Side-chain replacements in an antibody Fv against a poppy phosphotransfer protein

The starting design was an antibody Fv, with heavy (HC) and light (LC) variable domains, directed at the histidine-containing phosphotransfer protein of Papaver nudicaule.

Starting design: VH: EVQLVESGGGLVQPGRSLRLSCAASGFTSILDSMHWVRQVPGKGLEWVSGIIGLRDVTGYVKSVKGRFTISRDNAKNSLYLQMNSLRAEDTALYYCVKNELNVYTGENSESWGQGTLVTVSS VL: DIQMTQSPSTLSASVGDRVTITCRASQSISDDLAWYQQKPGKAPKFLIYKASTLQRGTPSRFSGSGDGTEFSLTISSLQPDDFATYYCLEYDSLPVTFGQGTKVEIK

Target: MADASILKHELADLVAKNFKDGILGNQYKLIQNLRSDDAWFIVVALKMFCNDTEQRFREIDEKHMKPYMDITAIPIYVELIKGSSLCVGSDKLTEACRGFMRNSYTNNILGCQKAMTVLIREFNRVKDVFQKIIELERGINILSGAGPEPAPPAYNI

Co-folded model of the target and the binder:
């Protein structure tokens, strides 16, 4: 029977690298520690973050990045992304959101444009990291005999 | 002002392929969108395809979906339209269109190229 | 997909006339409507977006109105330069849709 120790080692290395690089911060370590109470907690939390943030970008693109855009509509979505990013400890993305908000507050449209590029890059980067973490955590849970992965919470009522 | 120059039009038989190009002056920003619009001589305008949004959402008019592919290369400031399985009804003048947000005034602007003629005939 | 219907298809007018062109959407597009002017042999010229916002350089005699499904373009006093074909465009979502056009001709 395959042992989970290889996957646990890969997971530890992946997290340590991204913590050292500043992509993940202390809040990530705190939510990772909740895994001891629920084997699926981290998987569900990271999937919710990625899915919610993807939805916010879809809404920006579909509602506000039409041929004639309204830059003033975007700050609400960036605040939502910042809040989610804080909750999962994605520190580079959180700082990118803060950068956008500083430029938005001062009505610096050029600064907002540049900050949005950084924000998207940092989201793509941390999303790739979280997808790898989710895959490793699933593998560990399966090999360790955890029950089936729970369905996503019912969010829209 | 942005300058747009289309190329790649020509005469081609039905079922064949063409690739249109549009070279844009200046920078391509994450806030910009680019589109192809076509017009049969003496007829109205038809939007064909566009790339919009922070993450390059693409769209197509129903008659070309699955046959045409829009793409852009930000390093070259270029927009492309790959046209496969061409039909006689695809015959038109094809315009490149760019929408921009002026980062100093917050005003939207739109630039059109001169068009490149595509003729699909036996 | 959204259908855009312009009326009239052709309009005969004299210099100085007040001209109104209408455009109707098959479903609500809020105010995501643009107007274009095109002269023969030329690329279309962008005039108005968000139903009523004039593009920089659009003469003040042009105005747009409407919201939801009904829109109009008005030229308050027609000038010789205004004889052209006019198109509306909905851009509420992809795919975007042009109206069929309204030709404004000399009476």
């Amino acid at each position: 029977m395959a042992d989970a120790s290889i996957l646990k080692h890969e997971l530890a290395d992946l997290v340590a690298k991204n913590f050292k690089d500043g992509i993940l911060g202390n809040q990530y370590k705190l939510i990772q520690n909740l895994r001891s109470d629920d084997a699926w907690f981290i998987v569900v939390a990271l999937k919710m973050f990625c899915n919610d943030t993807e939805q916010r970008f879809r809404e920006i693109d579909e509602k506000h990045m039409k041929p004639y855009m309204d830059i003033t509509a975007i700050p609400i979505y960036v605040e939502l992304i910042k809040g989610s990013s804080l909750c999962v400890g994605s520190d580079k993305l959180t700082e990118a959101c803060r950068g956008f908000m500083r430029n938005s507050y001062t009505n610096n449209i050029l600064g907002c444009q540049k900050a949005m590029t950084v924000l998207i890059r940092e989201f793509n980067r941390v999303k790739d990291v979280f997808q790898k973490i989710i895959e490793l955590e699933r593998g560990i849970n399966i090999l360790s005999g955890a029950g089936p992965e729970p369905a996503p919470p019912a969010y829209n009522i | 002002e942005v300058q747009l120059v289309e190329s790649g039009g020509g005469l081609v038989q039905p079922g064949r392929s063409l690739r249109l190009s549009c070279a844009a002056s200046g920078f391509t920003s994450i806030l910009d969108s680019m589109h192809w619009v076509r017009q049969v001589p003496g007829k109205g305008l038809e939007w064909v395809s566009g790339i919009i949004g922070l993450r390059d959402v693409t769209g197509y008019v129903k008659s070309v979906k699955g046959r045409f592919t829009i793409s852009r290369d930000n390093a070259k400031n270029s927009l492309y339209l790959q046209m496969n399985s061409l039909r006689a009804e695809d015959t038109a003048l094809y315009y490149c269109v760019k929408n921009e947000l002026n980062v100093y005034t917050g005003e939207n602007s739109e630039s059109w190229g001169q068009g490149t003629l595509v003729t699909v005939s036996s | 997909d959204i259908q855009m219907t312009q009326s009239p298809s052709t309009l005969s007018a004299s210099v100085g006339d007040r001209v109104t062109i209408t455009c109707r959407a098959s479903q609500s597009i809020s105010d995501d409507l643009a107007w274009y002017q095109q002269k023969p042999g030329k690329a279309p010229k962008f005039l108005i977006y968000k139903a009523s916002t004039l593009q920089r350089g659009t003469p003040s005699r042009f105005s747009g109105s409407g919201d939801g499904t009904e829109f109009s373009l008005t030229i308050s006093s027609l000038q010789p330069d205004d004889f052209a074909t006019y198109y509306c465009l909905e851009y509420d979502s992809l795919p975007v849709t042009f109206g069929q056009g309204t030709k404004v001709e000399i009476k």

All structures and outcomes here were predicted in silico, not measured. Numbering runs sequentially along each chain rather than by an antibody scheme. Binder residues carry HC or LC, and unprefixed residues belong to the target.

The Fv sat across a target loop, K66 to D70, and the neighbouring helices. LC D32 and LC D92 formed salt bridges with K66, while LC aromatic residues and CDR-H3 surrounded Y68. In CDR-H2, HC L54 lay against a hydrophobic helical patch and HC R55 paired with E54. Each variant was made from, and compared with, the best design so far, called the template.

Variant 1. HC R55K + LC Y91D was far inferior by the score. HC R55 had paired with E54 and rested on F57 and I120, while the LC Y91 ring in CDR-L3 had covered K66, P67 and Y68. The variant could not be placed reliably on the target, and neither replacement could be blamed alone.

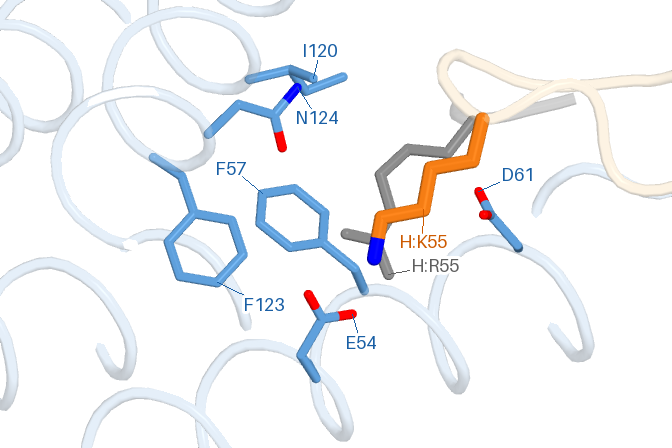
HC R55K overlaid on the template's pose near E54, F57 and I120, with the old side chain gray, the new one orange and target residues blue. The close-ups each come from a single predicted structure, whose polar contacts are dashed; some don't hold up in repeat predictions, and the text doesn't count them.

Variant 2. LC V96Y outperformed the starting design in silico and became the template. The valine in CDR-L3 had made no consistent contact, whereas tyrosine reached P67. Aromatic rings stack well against proline, so the added packing probably explained the gain, which came even though HC R55 now lay near the like charge of K127.

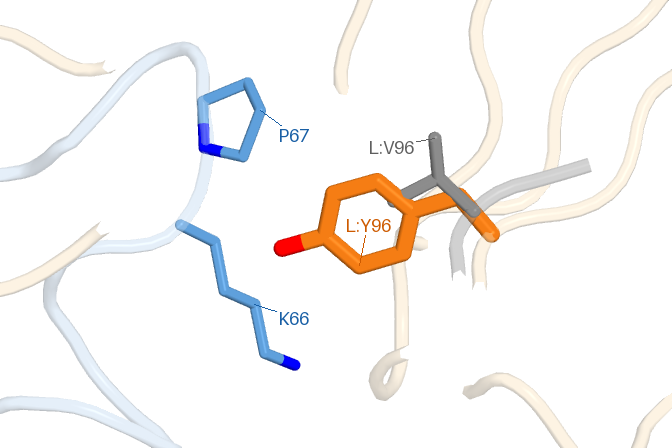
LC V96Y beside target K66 and P67.

Variant 3. HC G53Y + HC R55H was expected to reduce affinity. HC G53 had grazed D61 and M65, and the tyrosine found no lasting partner. Histidine kept the F57 contact and hydrogen-bonded to D61, but the E54 salt bridge disappeared. Between them, HC L54 lost its contacts with F57, I60 and D61, suggesting that one or both replacements had unsettled CDR-H2.

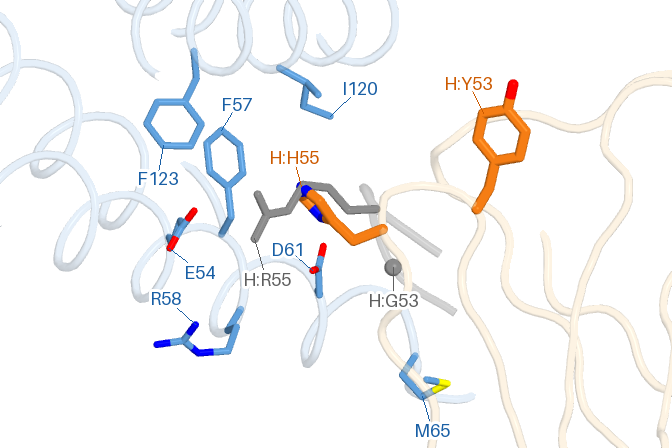
HC G53Y + HC R55H with target E54, F57, D61 and M65.

Variant 4. Predicted affinity was much lower for HC H35W + LC Y91Q. Tryptophan in CDR-H1 touched P67 as histidine had, while glutamine exchanged the tyrosine's contacts with K66 and Y68 for one with P67. LC Y96 came off P67, and Y68 lost both HC E110 and its hydrogen bond with LC Y36. Crowding around the proline was a possible cause.

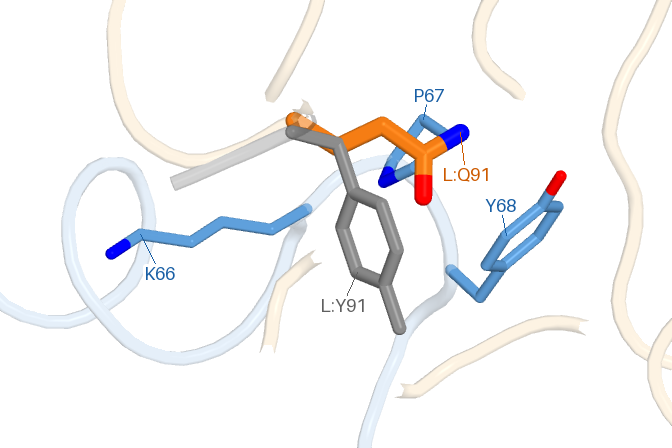
LC Y91Q alongside target K66, P67 and Y68.

Variant 5. HC L54E underperformed the template in silico. Leucine had nestled among F57, I60, M65, M116 and I120, with its backbone hydrogen-bonded to D61. Glutamate kept only I120 from that set and bonded to T117 instead. A carboxylate is costly to strip of water, which may explain why it left most of this oily patch.

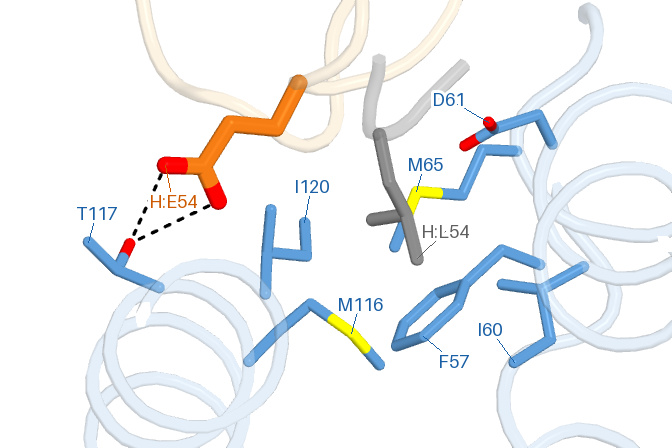
HC L54E among target F57, I60, M65, M116, T117 and I120.

Variant 6. LC Y49H + LC Y91R was expected to reduce affinity sharply. Both tyrosines, the first in the framework, had lain against Y68, and LC Y91 had also touched K66. No dependable pose emerged. Losing aromatic packing and placing a positive charge near K66 were both plausible liabilities, but they were not tested separately.

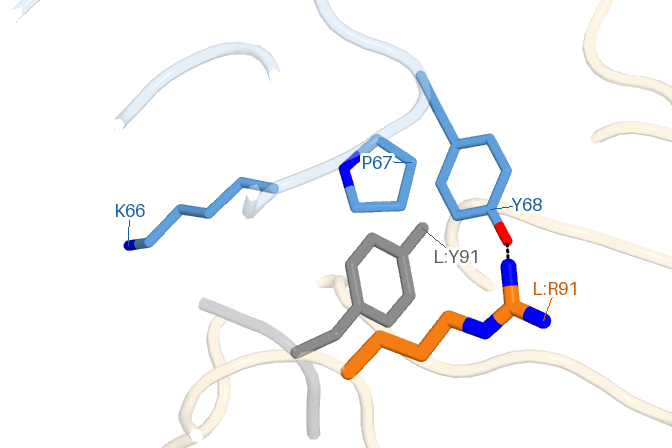
LC Y91R with target loop residues K66, P67 and Y68.

Variant 7. HC N108Q + LC Y91D was superior by the score, and both replacements were carried forward. In CDR-H3, glutamine preserved the Y68 contact and the hydrogen bond to the M69 backbone, and added packing against M69. Aspartate gave up Y68 but lay against K66 and P67, with a backbone hydrogen bond to K66, whose positive charge probably suited an acidic neighbour. The pose shifted: HC H35 met M65 and HC I52 met D61, while HC L54 left F57, I60 and D61. The credit could not be divided, but LC Y91D, part of variant 1, was evidently acceptable in this setting.

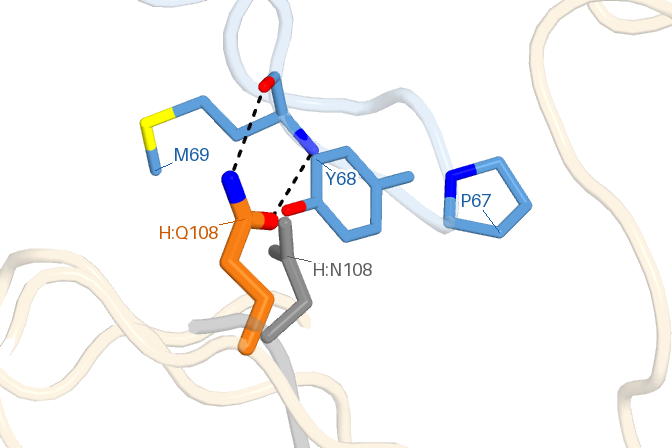
HC N108Q next to target P67, Y68 and M69.

Variant 8. With HC L31K, predicted affinity was far lower. This CDR-H1 leucine had leaned on Q113 and made a backbone hydrogen bond to H64, whereas lysine merely brushed M65. The Fv moved, gaining some contacts but separating HC H35 from M65 and HC I52 from D61 and H64. The site appeared to prefer a nonpolar side chain to a flexible, charged one.

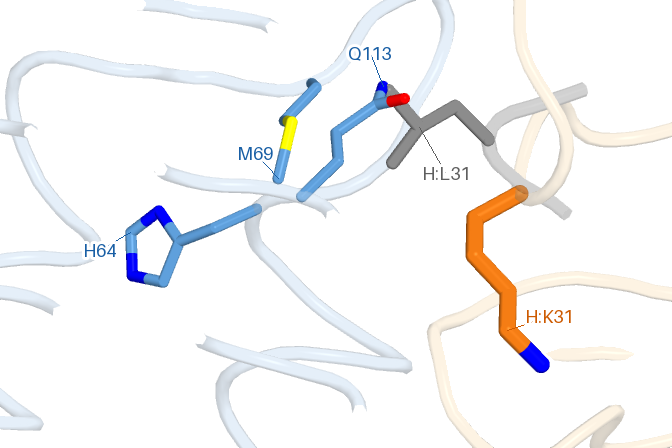
HC L31K near target H64, M69 and Q113.

Variant 9. HC N99T underperformed badly in silico. The asparagine in CDR-H3 had sat against P67, and with threonine the complex had no trustworthy arrangement. Both residues are small and polar, but threonine branches close to the backbone and may have fitted poorly. The original contact alone did not explain so large a loss.

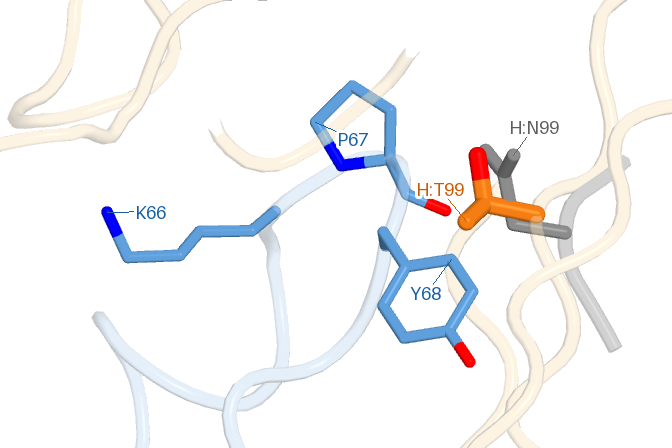
HC N99T overlaid on the template's pose, with target K66, P67 and Y68.

Variant 10. HC R55K, now on its own, was far inferior by the score. Arginine in this template formed salt bridges with both E54 and D61 and lay across F57 and I120. Lysine yielded no convincing pose despite keeping the charge, so the broad, flat guanidinium group probably mattered. This replacement might also have been enough to account for variant 1.

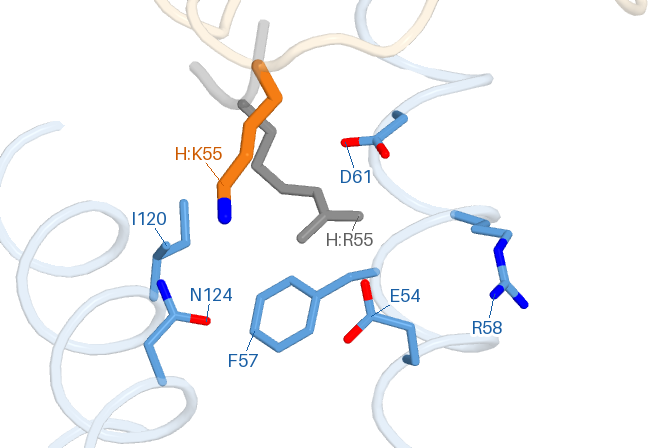
HC R55K overlaid on the template's pose, with target E54, F57, D61 and I120.

Variant 11. HC I51V was expected to reduce affinity. The CDR-H2 isoleucine had only skimmed M65, and valine made no persistent contact. Yet the pose changed: HC L54 regained I60, while HC H35 lost M65 and HC I52 lost D61. The effect was presumably indirect, with isoleucine helping to support the loop.

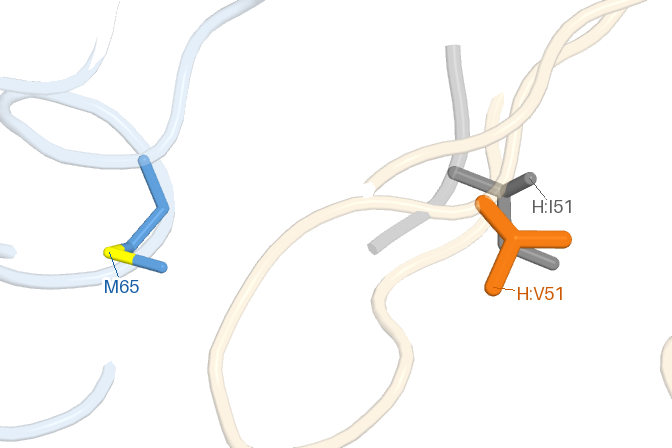
HC I51V and target M65.

Variant 12. For HC I52R, predicted affinity was much lower. Isoleucine had fitted against D61, H64 and M65, and the arginine variant could not be positioned with confidence. A nearby acid does not guarantee a salt bridge, and there may have been too little room for so long a side chain.

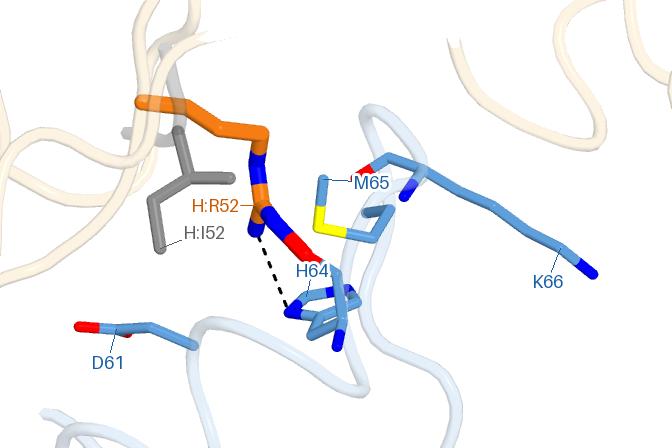
HC I52R beside target D61, H64, M65 and K66.

Variant 13. HC I52S + HC V57T was expected to enhance affinity and became the new template. Serine retained D61 and M65 but let go of H64. Threonine, close to valine in shape, kept its packing on D61 and added a hydrogen bond to it. HC S33 also engaged M65 and the H64 backbone, although HC L54 withdrew from M116 and I120. Small hydroxyl side chains in CDR-H2 seemed to suit the surface around D61, though neither was tested alone.

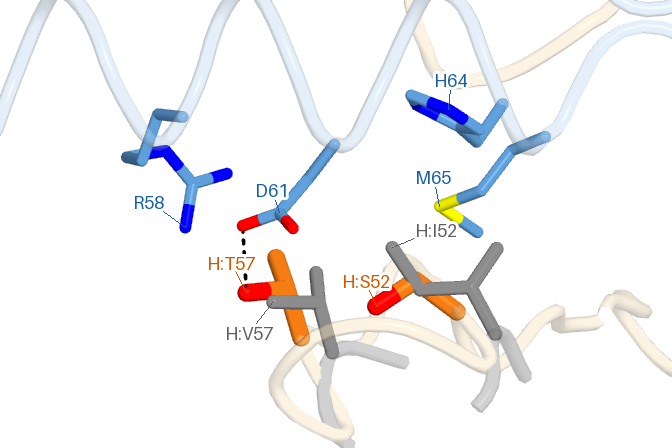
HC I52S + HC V57T with target R58, D61, H64 and M65.

Variant 14. HC R55T + HC Q108N greatly underperformed the template in silico. Threonine touched F57 and hydrogen-bonded to D61, but lacked the arginine's salt bridges and its reach to I120. Asparagine kept the glutamine's contacts, although elsewhere in CDR-H3, HC L101 lost M69 and both HC V103 and HC Y104 lost interactions with L110. Given variant 10, removing arginine was the likelier cause, but the reversion could have contributed.

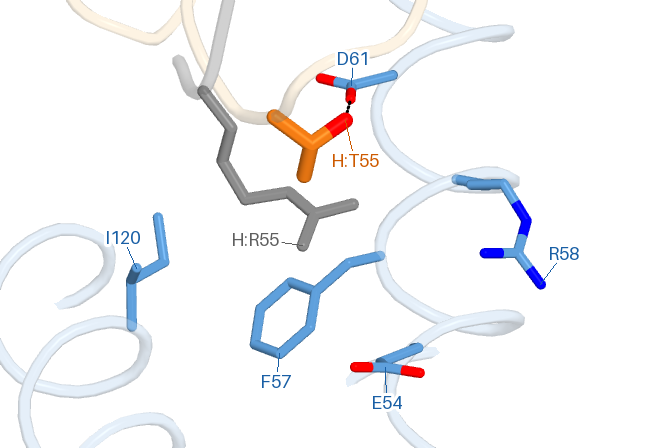
HC R55T among target E54, F57, D61 and I120.

Variant 15. HC S33E was greatly inferior by the score. The CDR-H1 serine had hydrogen-bonded to the H64 backbone while tucked against M65. No credible pose was found with glutamate, which was probably too long for this close approach and, when charged, cannot donate a side-chain hydrogen bond.

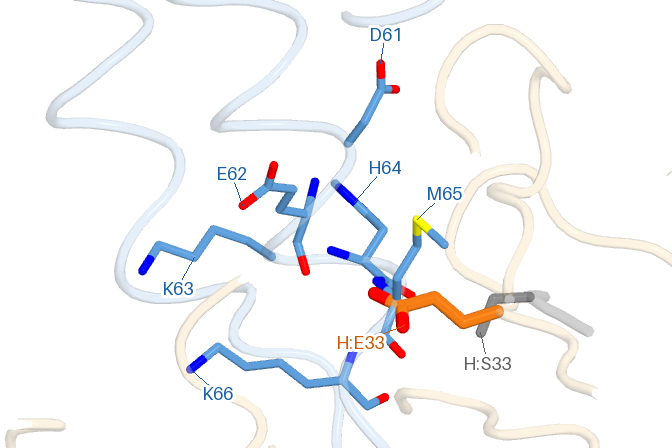
HC S33E overlaid on the template's pose, with target D61, E62, H64 and M65.

Variant 16. HC T57K + HC E110N gave a far lower predicted affinity. Threonine had been hydrogen-bonded to D61, whereas HC E110 in CDR-H3 made only glancing contact with P67. The variant's placement was too uncertain to interpret. Lysine may have overfilled the space by D61, or the glutamate may have supported its own loop.

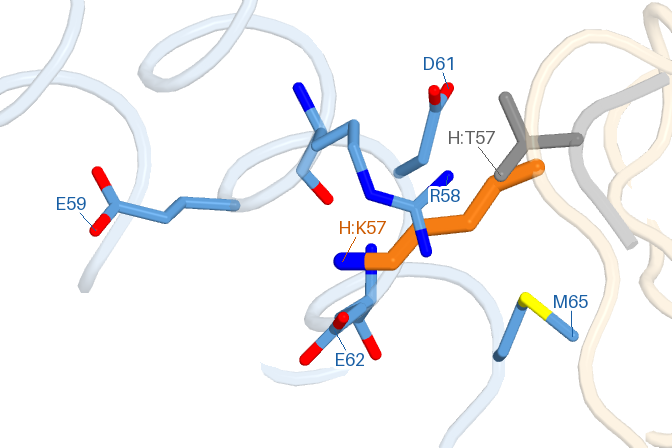
HC T57K overlaid on the template's pose, with target R58, D61, E62 and M65.

The best design overall was variant 13, which carried HC I52S + HC V57T + HC N108Q + LC Y91D + LC V96Y. It was far superior to the starting design by the score, and its interface was predicted with confidence.

Final design: VH: EVQLVESGGGLVQPGRSLRLSCAASGFTSILDSMHWVRQVPGKGLEWVSGISGLRDTTGYVKSVKGRFTISRDNAKNSLYLQMNSLRAEDTALYYCVKNELNVYTGEQSESWGQGTLVTVSS VL: DIQMTQSPSTLSASVGDRVTITCRASQSISDDLAWYQQKPGKAPKFLIYKASTLQRGTPSRFSGSGDGTEFSLTISSLQPDDFATYYCLEDDSLPYTFGQGTKVEIK

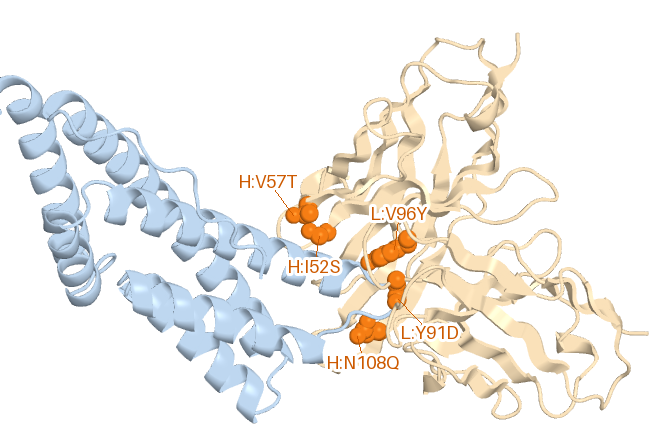
The whole final complex, with the target pale blue, the binder pale orange and side chains that differ from the start as orange spheres.

On the target's helical face, the predictions favored arginine at HC 55, spanning E54 and D61 while resting on F57 and I120. Around D61, H64 and M65, they favored small hydroxyl residues: serine at HC 33 and the pairing of serine at HC 52 with threonine at HC 57. Leucines at HC 31 and HC 54 were preferred to the charged alternatives tried, and isoleucine to valine at HC 51. HC L54 ended up against H64, so filling its original hydrophobic patch did not appear essential.

Along the target loop, the favored arrangement placed acids at LC 32 and LC 91 around K66, with tyrosine at LC 96 finally packing on M65 and K66 and bonding to the K66 backbone. It also had asparagine at HC 99 against P67, aromatics at LC 46 and LC 49 beside Y68, and glutamine at HC 108 bonded to the M69 backbone. Nonpolar HC L101 and HC V103, never varied, covered M69, I71, I109 and L110.

The predictions argued against long, charged side chains at HC 31, HC 33, HC 52 and HC 54, even with an opposite charge nearby. They also disfavored seemingly mild replacements of HC R55 and HC N99, where the exact shape of the side chain appeared to matter beyond its charge or polarity.